# Design review: a minibinder for a plant adenine nucleotide alpha hydrolases-like protein

The starting design is an 86-residue, three-helix minibinder that meets its target mainly through helices 2 and 3. The target is a seed-plant protein of the adenine nucleotide alpha hydrolases-like superfamily.

Target sequence: MATGDGKSVMVVGVDDSEQSTYALEWTLDRFFAPYAPNYPFKLFIVHAKPNAVSAVGLAGPGTAEVVPYVDADLKHTAAKVVEKAKAICQSRSVHGAVIEVFEGDARNILCEVVDKHHASILVVGSHGYGAIKRAVLGSTSDYCAHHAHCSVMIVKKPKIKV

Starting design: SNEYTVEEMIEIYKTSIKTNEELYKLSKSKKYKKVISEFRDLLIKGLNKFINAYKNGDDQTLEDMALFGLRKARVTEKLMREVEAE

Computed backbone of the complex, before any changes:
Amino acid sequence: MATGDGKSVMVVGVDDSEQSTYALEWTLDRFFAPYAPNYPFKLFIVHAKPNAVSAVGLAGPGTAEVVPYVDADLKHTAAKVVEKAKAICQSRSVHGAVIEVFEGDARNILCEVVDKHHASILVVGSHGYGAIKRAVLGSTSDYCAHHAHCSVMIVKKPKIKV
Amino acid sequence: SNEYTVEEMIEIYKTSIKTNEELYKLSKSKKYKKVISEFRDLLIKGLNKFINAYKNGDDQTLEDMALFGLRKARVTEKLMREVEAE
Repeated sequence: MATGDGKSVMVVGVDDSEQSTYALEWTLDRFFAPYAPNYPFKLFIVHAKPNAVSAVGLAGPGTAEVVPYVDADLKHTAAKVVEKAKAICQSRSVHGAVIEVFEGDARNILCEVVDKHHASILVVGSHGYGAIKRAVLGSTSDYCAHHAHCSVMIVKKPKIKV
Repeated sequence: SNEYTVEEMIEIYKTSIKTNEELYKLSKSKKYKKVISEFRDLLIKGLNKFINAYKNGDDQTLEDMALFGLRKARVTEKLMREVEAE
């Protein structure tokens, strides 16, 4: 289903990782910048900000003192992700993207946003962290590939040799 | 934002735990000492869960606890700045 102007909808999921930054840059460079000013998609850039209580959730009772600090960190991180997404769009003269932040688990949020906007494509990086060298595909991208109600594009950052 | 081995993540956790132990000694504030102590305890629990996830082949928990450790290292840095401003 297209928007009111007849354009298909693309959602790009972003977080505070090199992989998601690469995925957004890759997407803009291949699907937006070459087509300016007549972009083939309406673009939504979506960040799922974890709930602070859930983020602390391995701690038992009595962790109330740490929750405000984790909350402040998550809010600061979300602000950085939004500003970076804006800067990436601006550097490529891509206008009209809608940047959204929702609180919740990224797996659920991205699938819900796809349904909300009737997206034709969801773009995600391979995972939030390539934090553990053995991991090939992160849980969010794997979940979205199995559950999102649209085509899913997983953009992999080329591995950097040291 | 590089990839880390399991051993490197364990060292990040251990360094953060040691930093919180040192911040506890340095802080003159009962409020900060309580927060620092709770962060230390949380990091110890997180490290144990990380190691158990590795031993059990629980890749989801392993990735989640890697992110947890990196986030806590960032928060520890902010606490250090607040203690130094005392």

Binder helices 2 and 3 lie against the target's helical stretch from T63 to L74. Several hydrophobic binder residues gather around target I132, and binder Y4 forms backbone hydrogen bonds with target A131 and K133.

Every structure and outcome here is a computed prediction, not a laboratory measurement. Each round mutates the baseline, the best binder so far, and its mutations are kept only if the variant comes out ahead.

## Round 1: position 75

The mutation is V to K at position 75, where the helix 3 valine rests against target D73. The variant is predicted to bind far worse and has no reliable pose. Despite the nearby acid, a long, charged side chain probably fits this spot poorly.

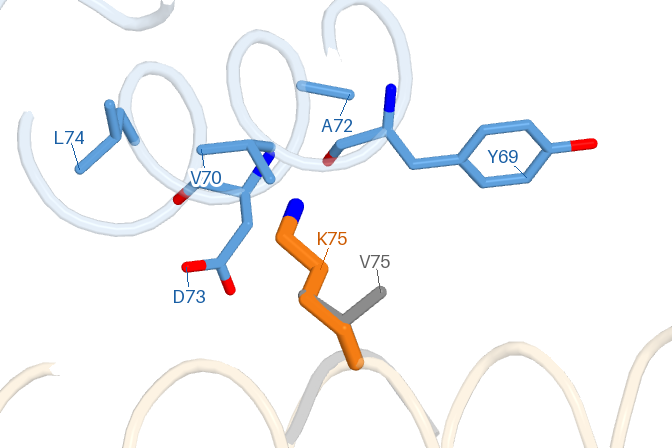
V to K at position 75, overlaid on the baseline pose near target Y69, V70 and D73, with the old side chain gray, the new one orange and target residues blue. Each close-up shows one of several predicted models, with close polar atoms joined by dashes; only those that persist from model to model count as bonds in the text.

## Round 2: positions 49 and 67

K to F at position 49 replaces a helix 2 lysine that grazes target L58, and L to Q at position 67 replaces a helix 3 leucine lying on target Y129. The pair comes out behind in the prediction, without a dependable pose. Polar glutamine may suit the tyrosine ring less well, though either mutation could be responsible.

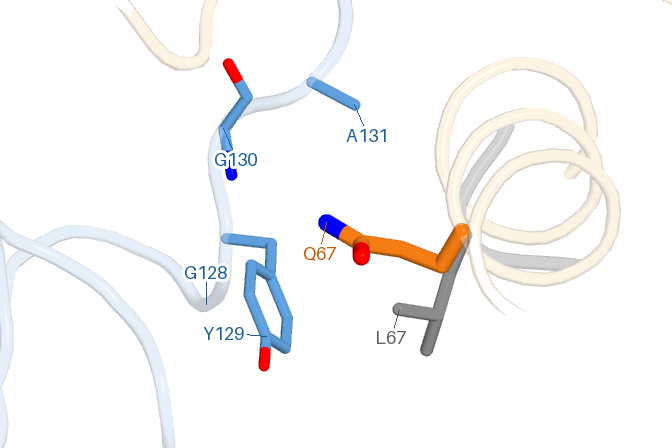
L to Q at position 67, near target Y129 and G130.

## Round 3: positions 60 and 74

Helix 3 takes Q to D at position 60 and R to T at position 74. The glutamine only brushes target R107 and S139, while the arginine forms a salt bridge with target D73. Predicted binding is far worse, and the binder cannot be placed confidently. Losing the salt bridge is a plausible cause.

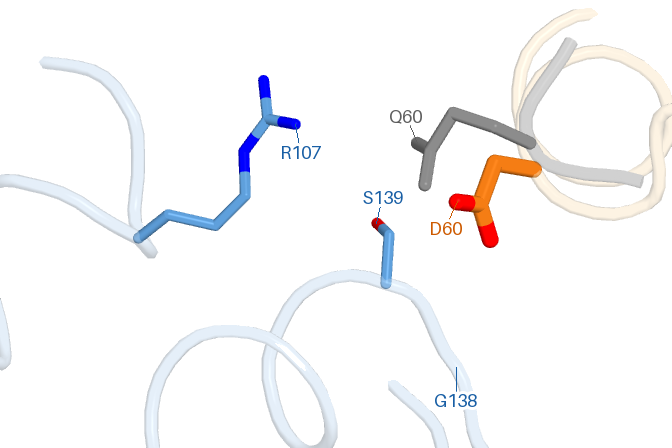
Q to D at position 60, near target R107 and S139.

## Round 4: positions 35 and 63

V to T at position 35 alters a helix 2 contact with target Y69, and E to Y at position 63 alters a helix 3 contact with target I132. The prediction comes out about level, so the baseline stays. The threonine keeps target Y69 and adds E65, while the tyrosine lies on target S139. Small gains may offset lost packing around target I132.

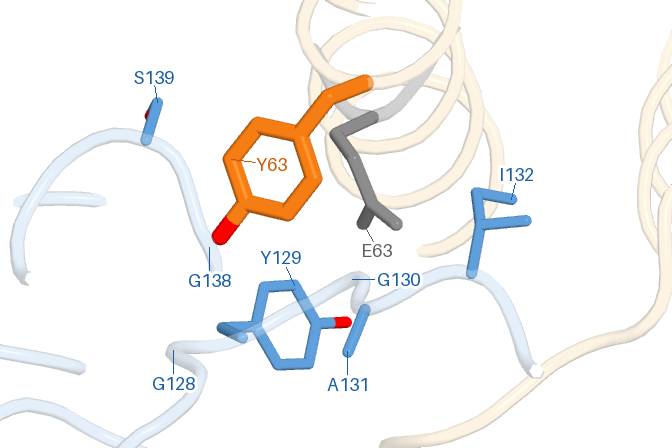
E to Y at position 63, near target I132 and S139.

## Round 5: positions 42, 45 and 63

This round combines L to Y at position 42, K to V at position 45 and E to D at position 63. On helix 2, the leucine contacts target V56 and V66, and the lysine skims target A59; the glutamate meets target I132. The variant falls far behind in the prediction. With no trustworthy pose, contacts cannot show which mutation is responsible.

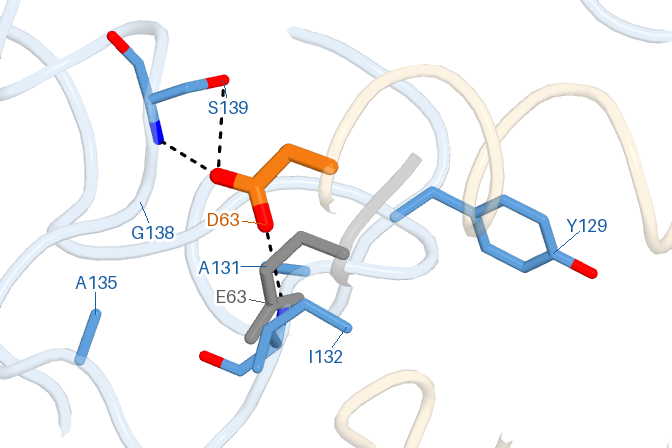
E to D at position 63, near target I132, G138 and S139.

## Round 6: positions 38 and 67

E to A at position 38 shortens a helix 2 side chain lying against target T63 and E65. L to A at position 67 shortens the one on target Y129. This variant is predicted to bind far better and becomes the baseline.

Binder A38 sits against target G62, A67 keeps the contact with target Y129, and binder E63 now hydrogen-bonds to the backbone of target S139. Removing an acid beside target E65 may relieve repulsion, and smaller side chains may let the helices settle closer. Neither mutation is tested alone.

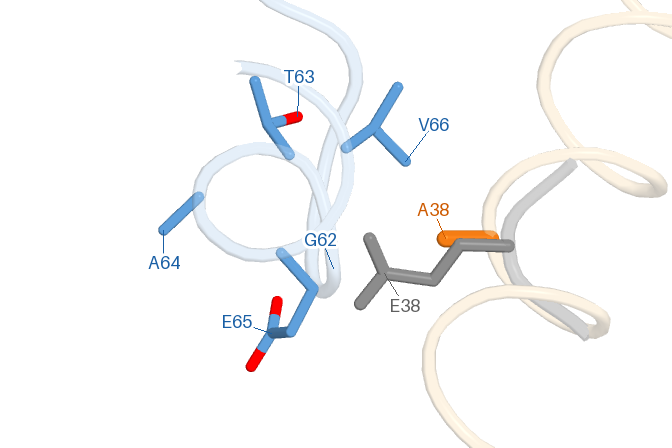
E to A at position 38, near target G62, T63 and E65.

## Round 7: positions 38 and 70

A to G at position 38 removes the methyl group touching target G62, and L to K at position 70 replaces a helix 3 leucine on target Y129. The result is far behind in the prediction. Glycine hardly reaches the target, while lysine still meets the ring. A less stable helix, or charge at a hydrophobic contact, could explain the drop.

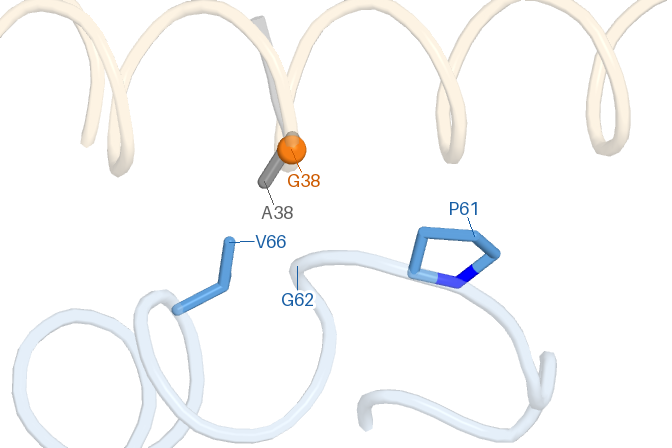
A to G at position 38, near target P61, G62 and V66.

## Round 8: positions 38 and 39

A to Q at position 38 comes with F to Y at position 39. The alanine touches target G62, and the phenylalanine spans target V66, Y69 and V70. The variant is predicted to bind far worse. Glutamine gains hydrogen bonds to the target backbone from A64 to V66, but tyrosine retains only target V66. The new bonds may not repay the cost of fitting larger, polar groups here.

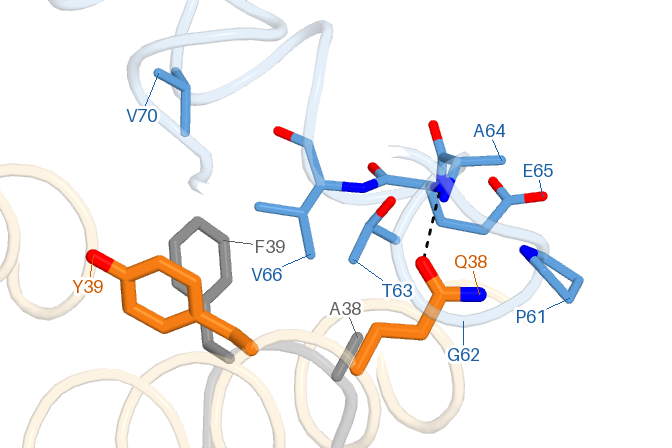
A to Q at position 38 and F to Y at position 39, near target G62, E65 and V66.

## Round 9: positions 3 and 60

E to W at position 3 replaces a loop residue that hydrogen-bonds to target H127 and touches K133. Q to E at position 60 puts an acid where glutamine meets target R107. Together they come out far behind in the prediction. The new glutamate forms a salt bridge with target R107, but tryptophan makes only glancing contacts, so the loop may lose an anchor.

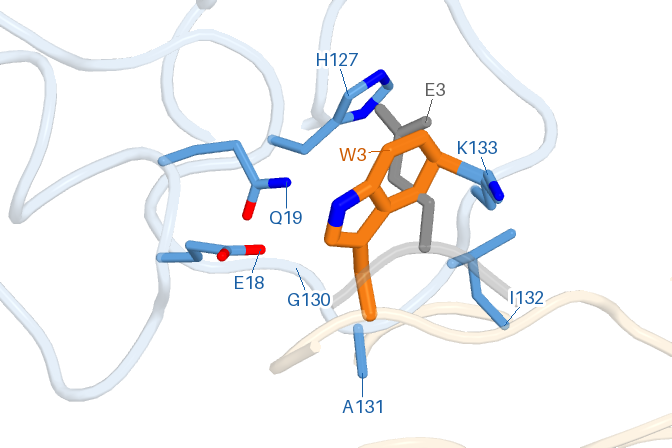
E to W at position 3, near target Q19, H127 and K133.

## Round 10: position 39

The only mutation is F to L at position 39, removing the ring that contacts target V66, Y69 and V70. It is predicted to bind better and joins the baseline. Leucine itself just brushes target V66, but binder V35 and L42 gain contacts with target E65 and T63, respectively. Less bulk probably helps its neighbours on helix 2 fit.

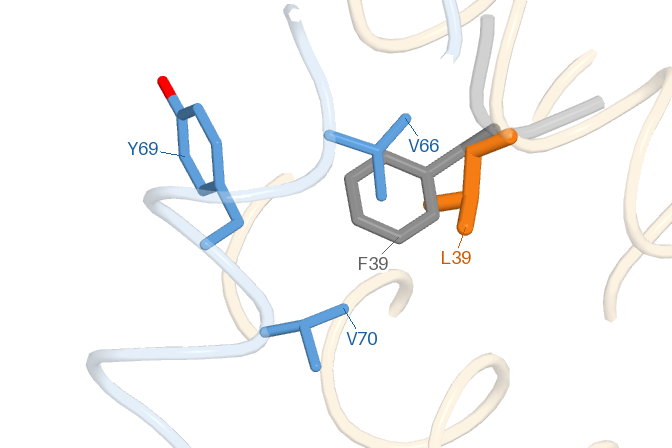
F to L at position 39, near target V66, Y69 and V70.

## Round 11: positions 42, 71 and 79

L to Y at position 42 replaces a leucine touching target V56, L58, T63 and V66. On helix 3, R to V at position 71 and L to I at position 79 alter contacts with target L74 and Y69, respectively. The variant comes out ahead in the prediction, and all three carry forward.

The tyrosine hydrogen-bonds to target T63 and the backbone of L58 and G60. Valine fits against target V70, D73 and L74, and isoleucine stays on target Y69. A compact hydrophobic residue may suit position 71, but its effect is not isolated.

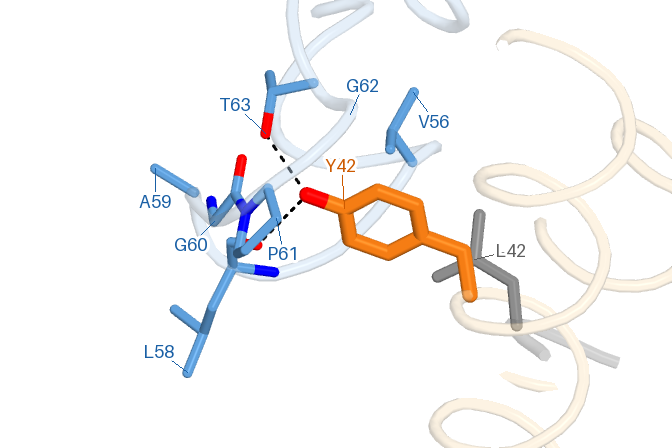
L to Y at position 42, near target L58, G60 and T63.

## Round 12: positions 50, 64 and 71

The mutations are F to I at position 50, D to Y at position 64 and V to Y at position 71. The helix 2 phenylalanine touches target I132, the aspartate pairs with target R107 near D105, and the valine meets target V70, D73 and L74. Binding is predicted to be far worse.

Isoleucine has no stable contact, binder Y64 trades the salt bridge for a hydrogen bond, and binder Y71 reaches target P50, A55 and Y129 while keeping L74. Lost packing on target I132 and the missing charge pair may both contribute.

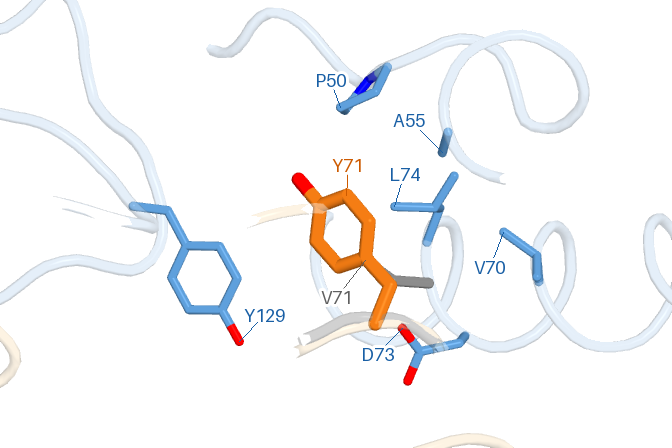
V to Y at position 71, near target P50, A55, L74 and Y129.

## Round 13: positions 2 and 68

N to Y at position 2 replaces a loop residue hydrogen-bonded to the backbone of target D16 and E18. F to P at position 68 removes a ring lying on target P50, S54 and A55. The variant comes out behind in the prediction. Tyrosine touches target S17, E18 and Y129 without those bonds, and proline keeps only target A55. Proline may also distort helix 3.

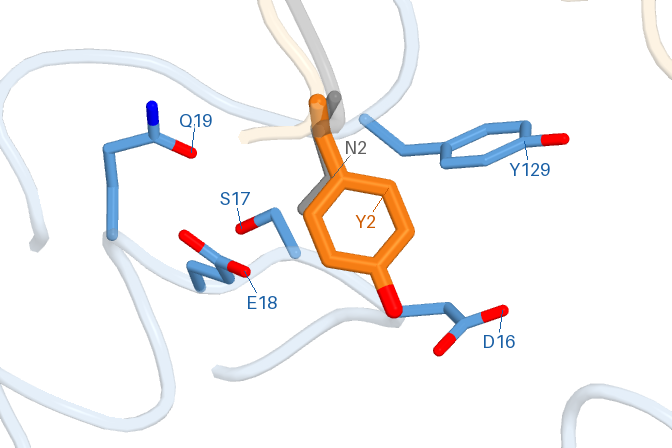
N to Y at position 2, near target D16, S17 and E18.

## Round 14: position 42

Y to L at position 42 reverts the tyrosine that hydrogen-bonds to target L58, G60 and T63. Predicted binding is about the same, and the baseline keeps tyrosine. Leucine contacts target V56 and V66 without those bonds, suggesting that the gain in round 11 owes more to position 71, position 79 or both.

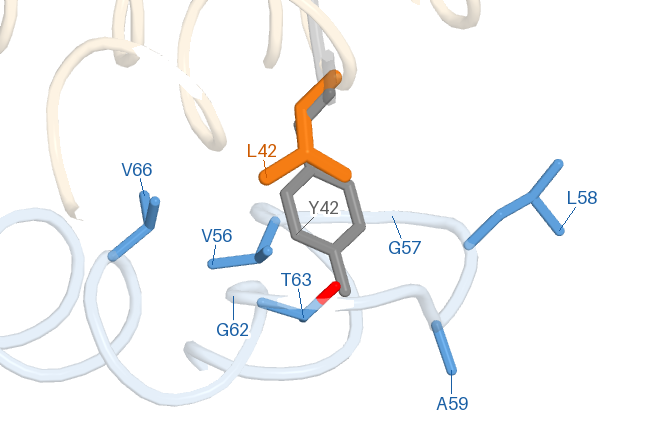
Y to L at position 42, near target V56, T63 and V66.

## Round 15: positions 38 and 74

A to I at position 38 enlarges the residue against target G62. R to H at position 74 replaces the arginine that pairs with target D73 and hydrogen-bonds to target Y129. The variant lands far behind in the prediction. The pose shifts, with isoleucine on target E65 and V66 and histidine making no lasting contact. Crowding and the lost salt bridge are both plausible causes.

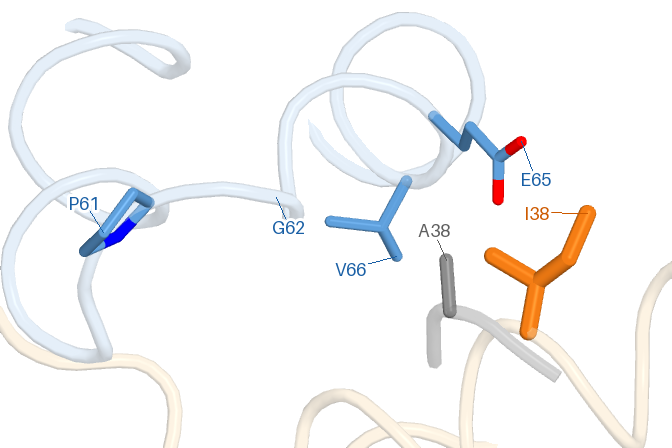
A to I at position 38, near target G62, E65 and V66.

## Round 16: positions 8 and 68

E to N at position 8 changes a helix 1 residue that grazes target K133. F to Y at position 68 adds a hydroxyl to the ring on target P50, S54 and A55. The prediction is essentially unchanged, so neither is kept. Asparagine makes no consistent contact, while tyrosine holds target S54 and A55, suggesting that either ring serves.

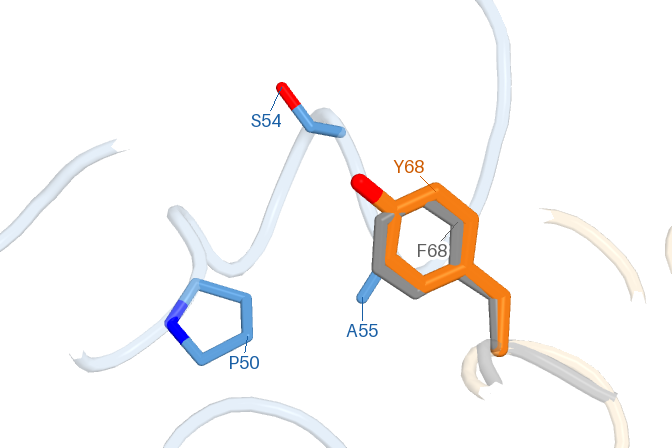
F to Y at position 68, near target P50, S54 and A55.

## Round 17: positions 62, 63 and 68

Helix 3 takes L to K at position 62, E to K at position 63 and F to D at position 68. The leucine touches target I132, the glutamate hydrogen-bonds to target S139, and the ring covers target P50, S54 and A55. This variant is predicted to bind far worse. None of the replacements makes more than a faint contact, probably because their charges suit neither the nonpolar patches nor the hydrogen-bond donors of target S139.

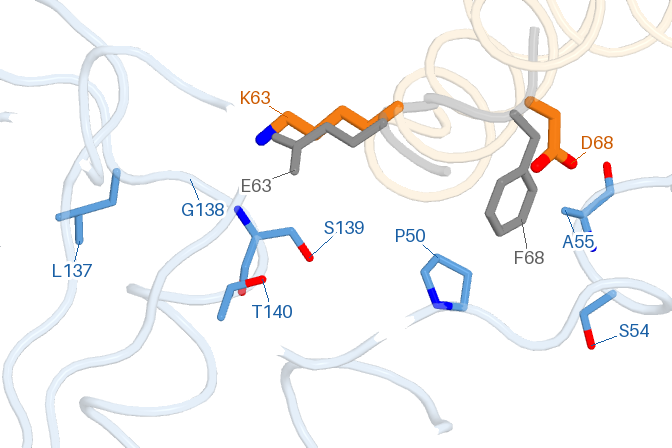
E to K at position 63 and F to D at position 68, near target A55, G138 and S139.

## The best design and what the target wants

The round 11 variant ranks best, with a confidently modelled interface and far better predicted binding than the start. It differs from the start at binder A38, L39, Y42, A67, V71 and I79.

Final design: SNEYTVEEMIEIYKTSIKTNEELYKLSKSKKYKKVISALRDYLIKGLNKFINAYKNGDDQTLEDMAAFGLVKARVTEKIMREVEAE

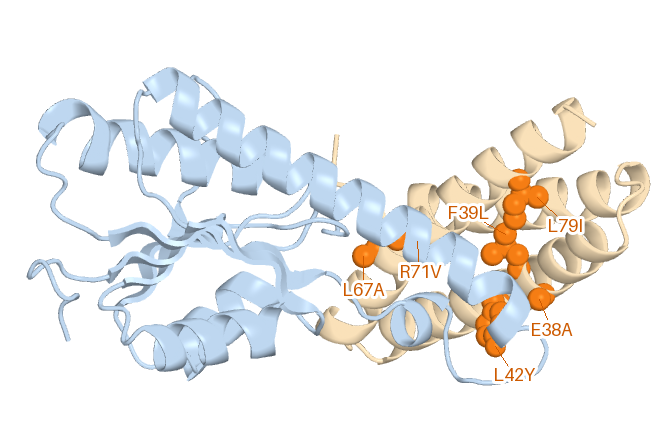
The final complex, with the target pale blue, the binder pale orange and side chains that differ from the start as orange spheres.

On binder helix 2, the predictions favor alanine at 38 against target G62, leucine at 39 beside target V66, and either leucine or tyrosine at 42. On helix 3, they favor alanine at 67 on target Y129, an aromatic ring at 68 by target S54 and A55, and aliphatic residues at 71, 75 and 79 along the target helix from Y69 to L74.

The favored design also keeps binder F50 and L62 on target I132, along with the hydrogen bonds of its N-terminal loop. Its charged anchors are binder R74, E63 and D64, which meet target D73, S139 and R107, respectively.

The clearest thing to avoid is lysine at binder position 75. The predictions also disfavor variants with glycine or larger residues at 38, proline or aspartate at 68, or no arginine at 74, although each of those changes comes with other mutations. Overall, they favor side chains that fit compactly, and extra hydrogen bonds alone do not ensure a better result.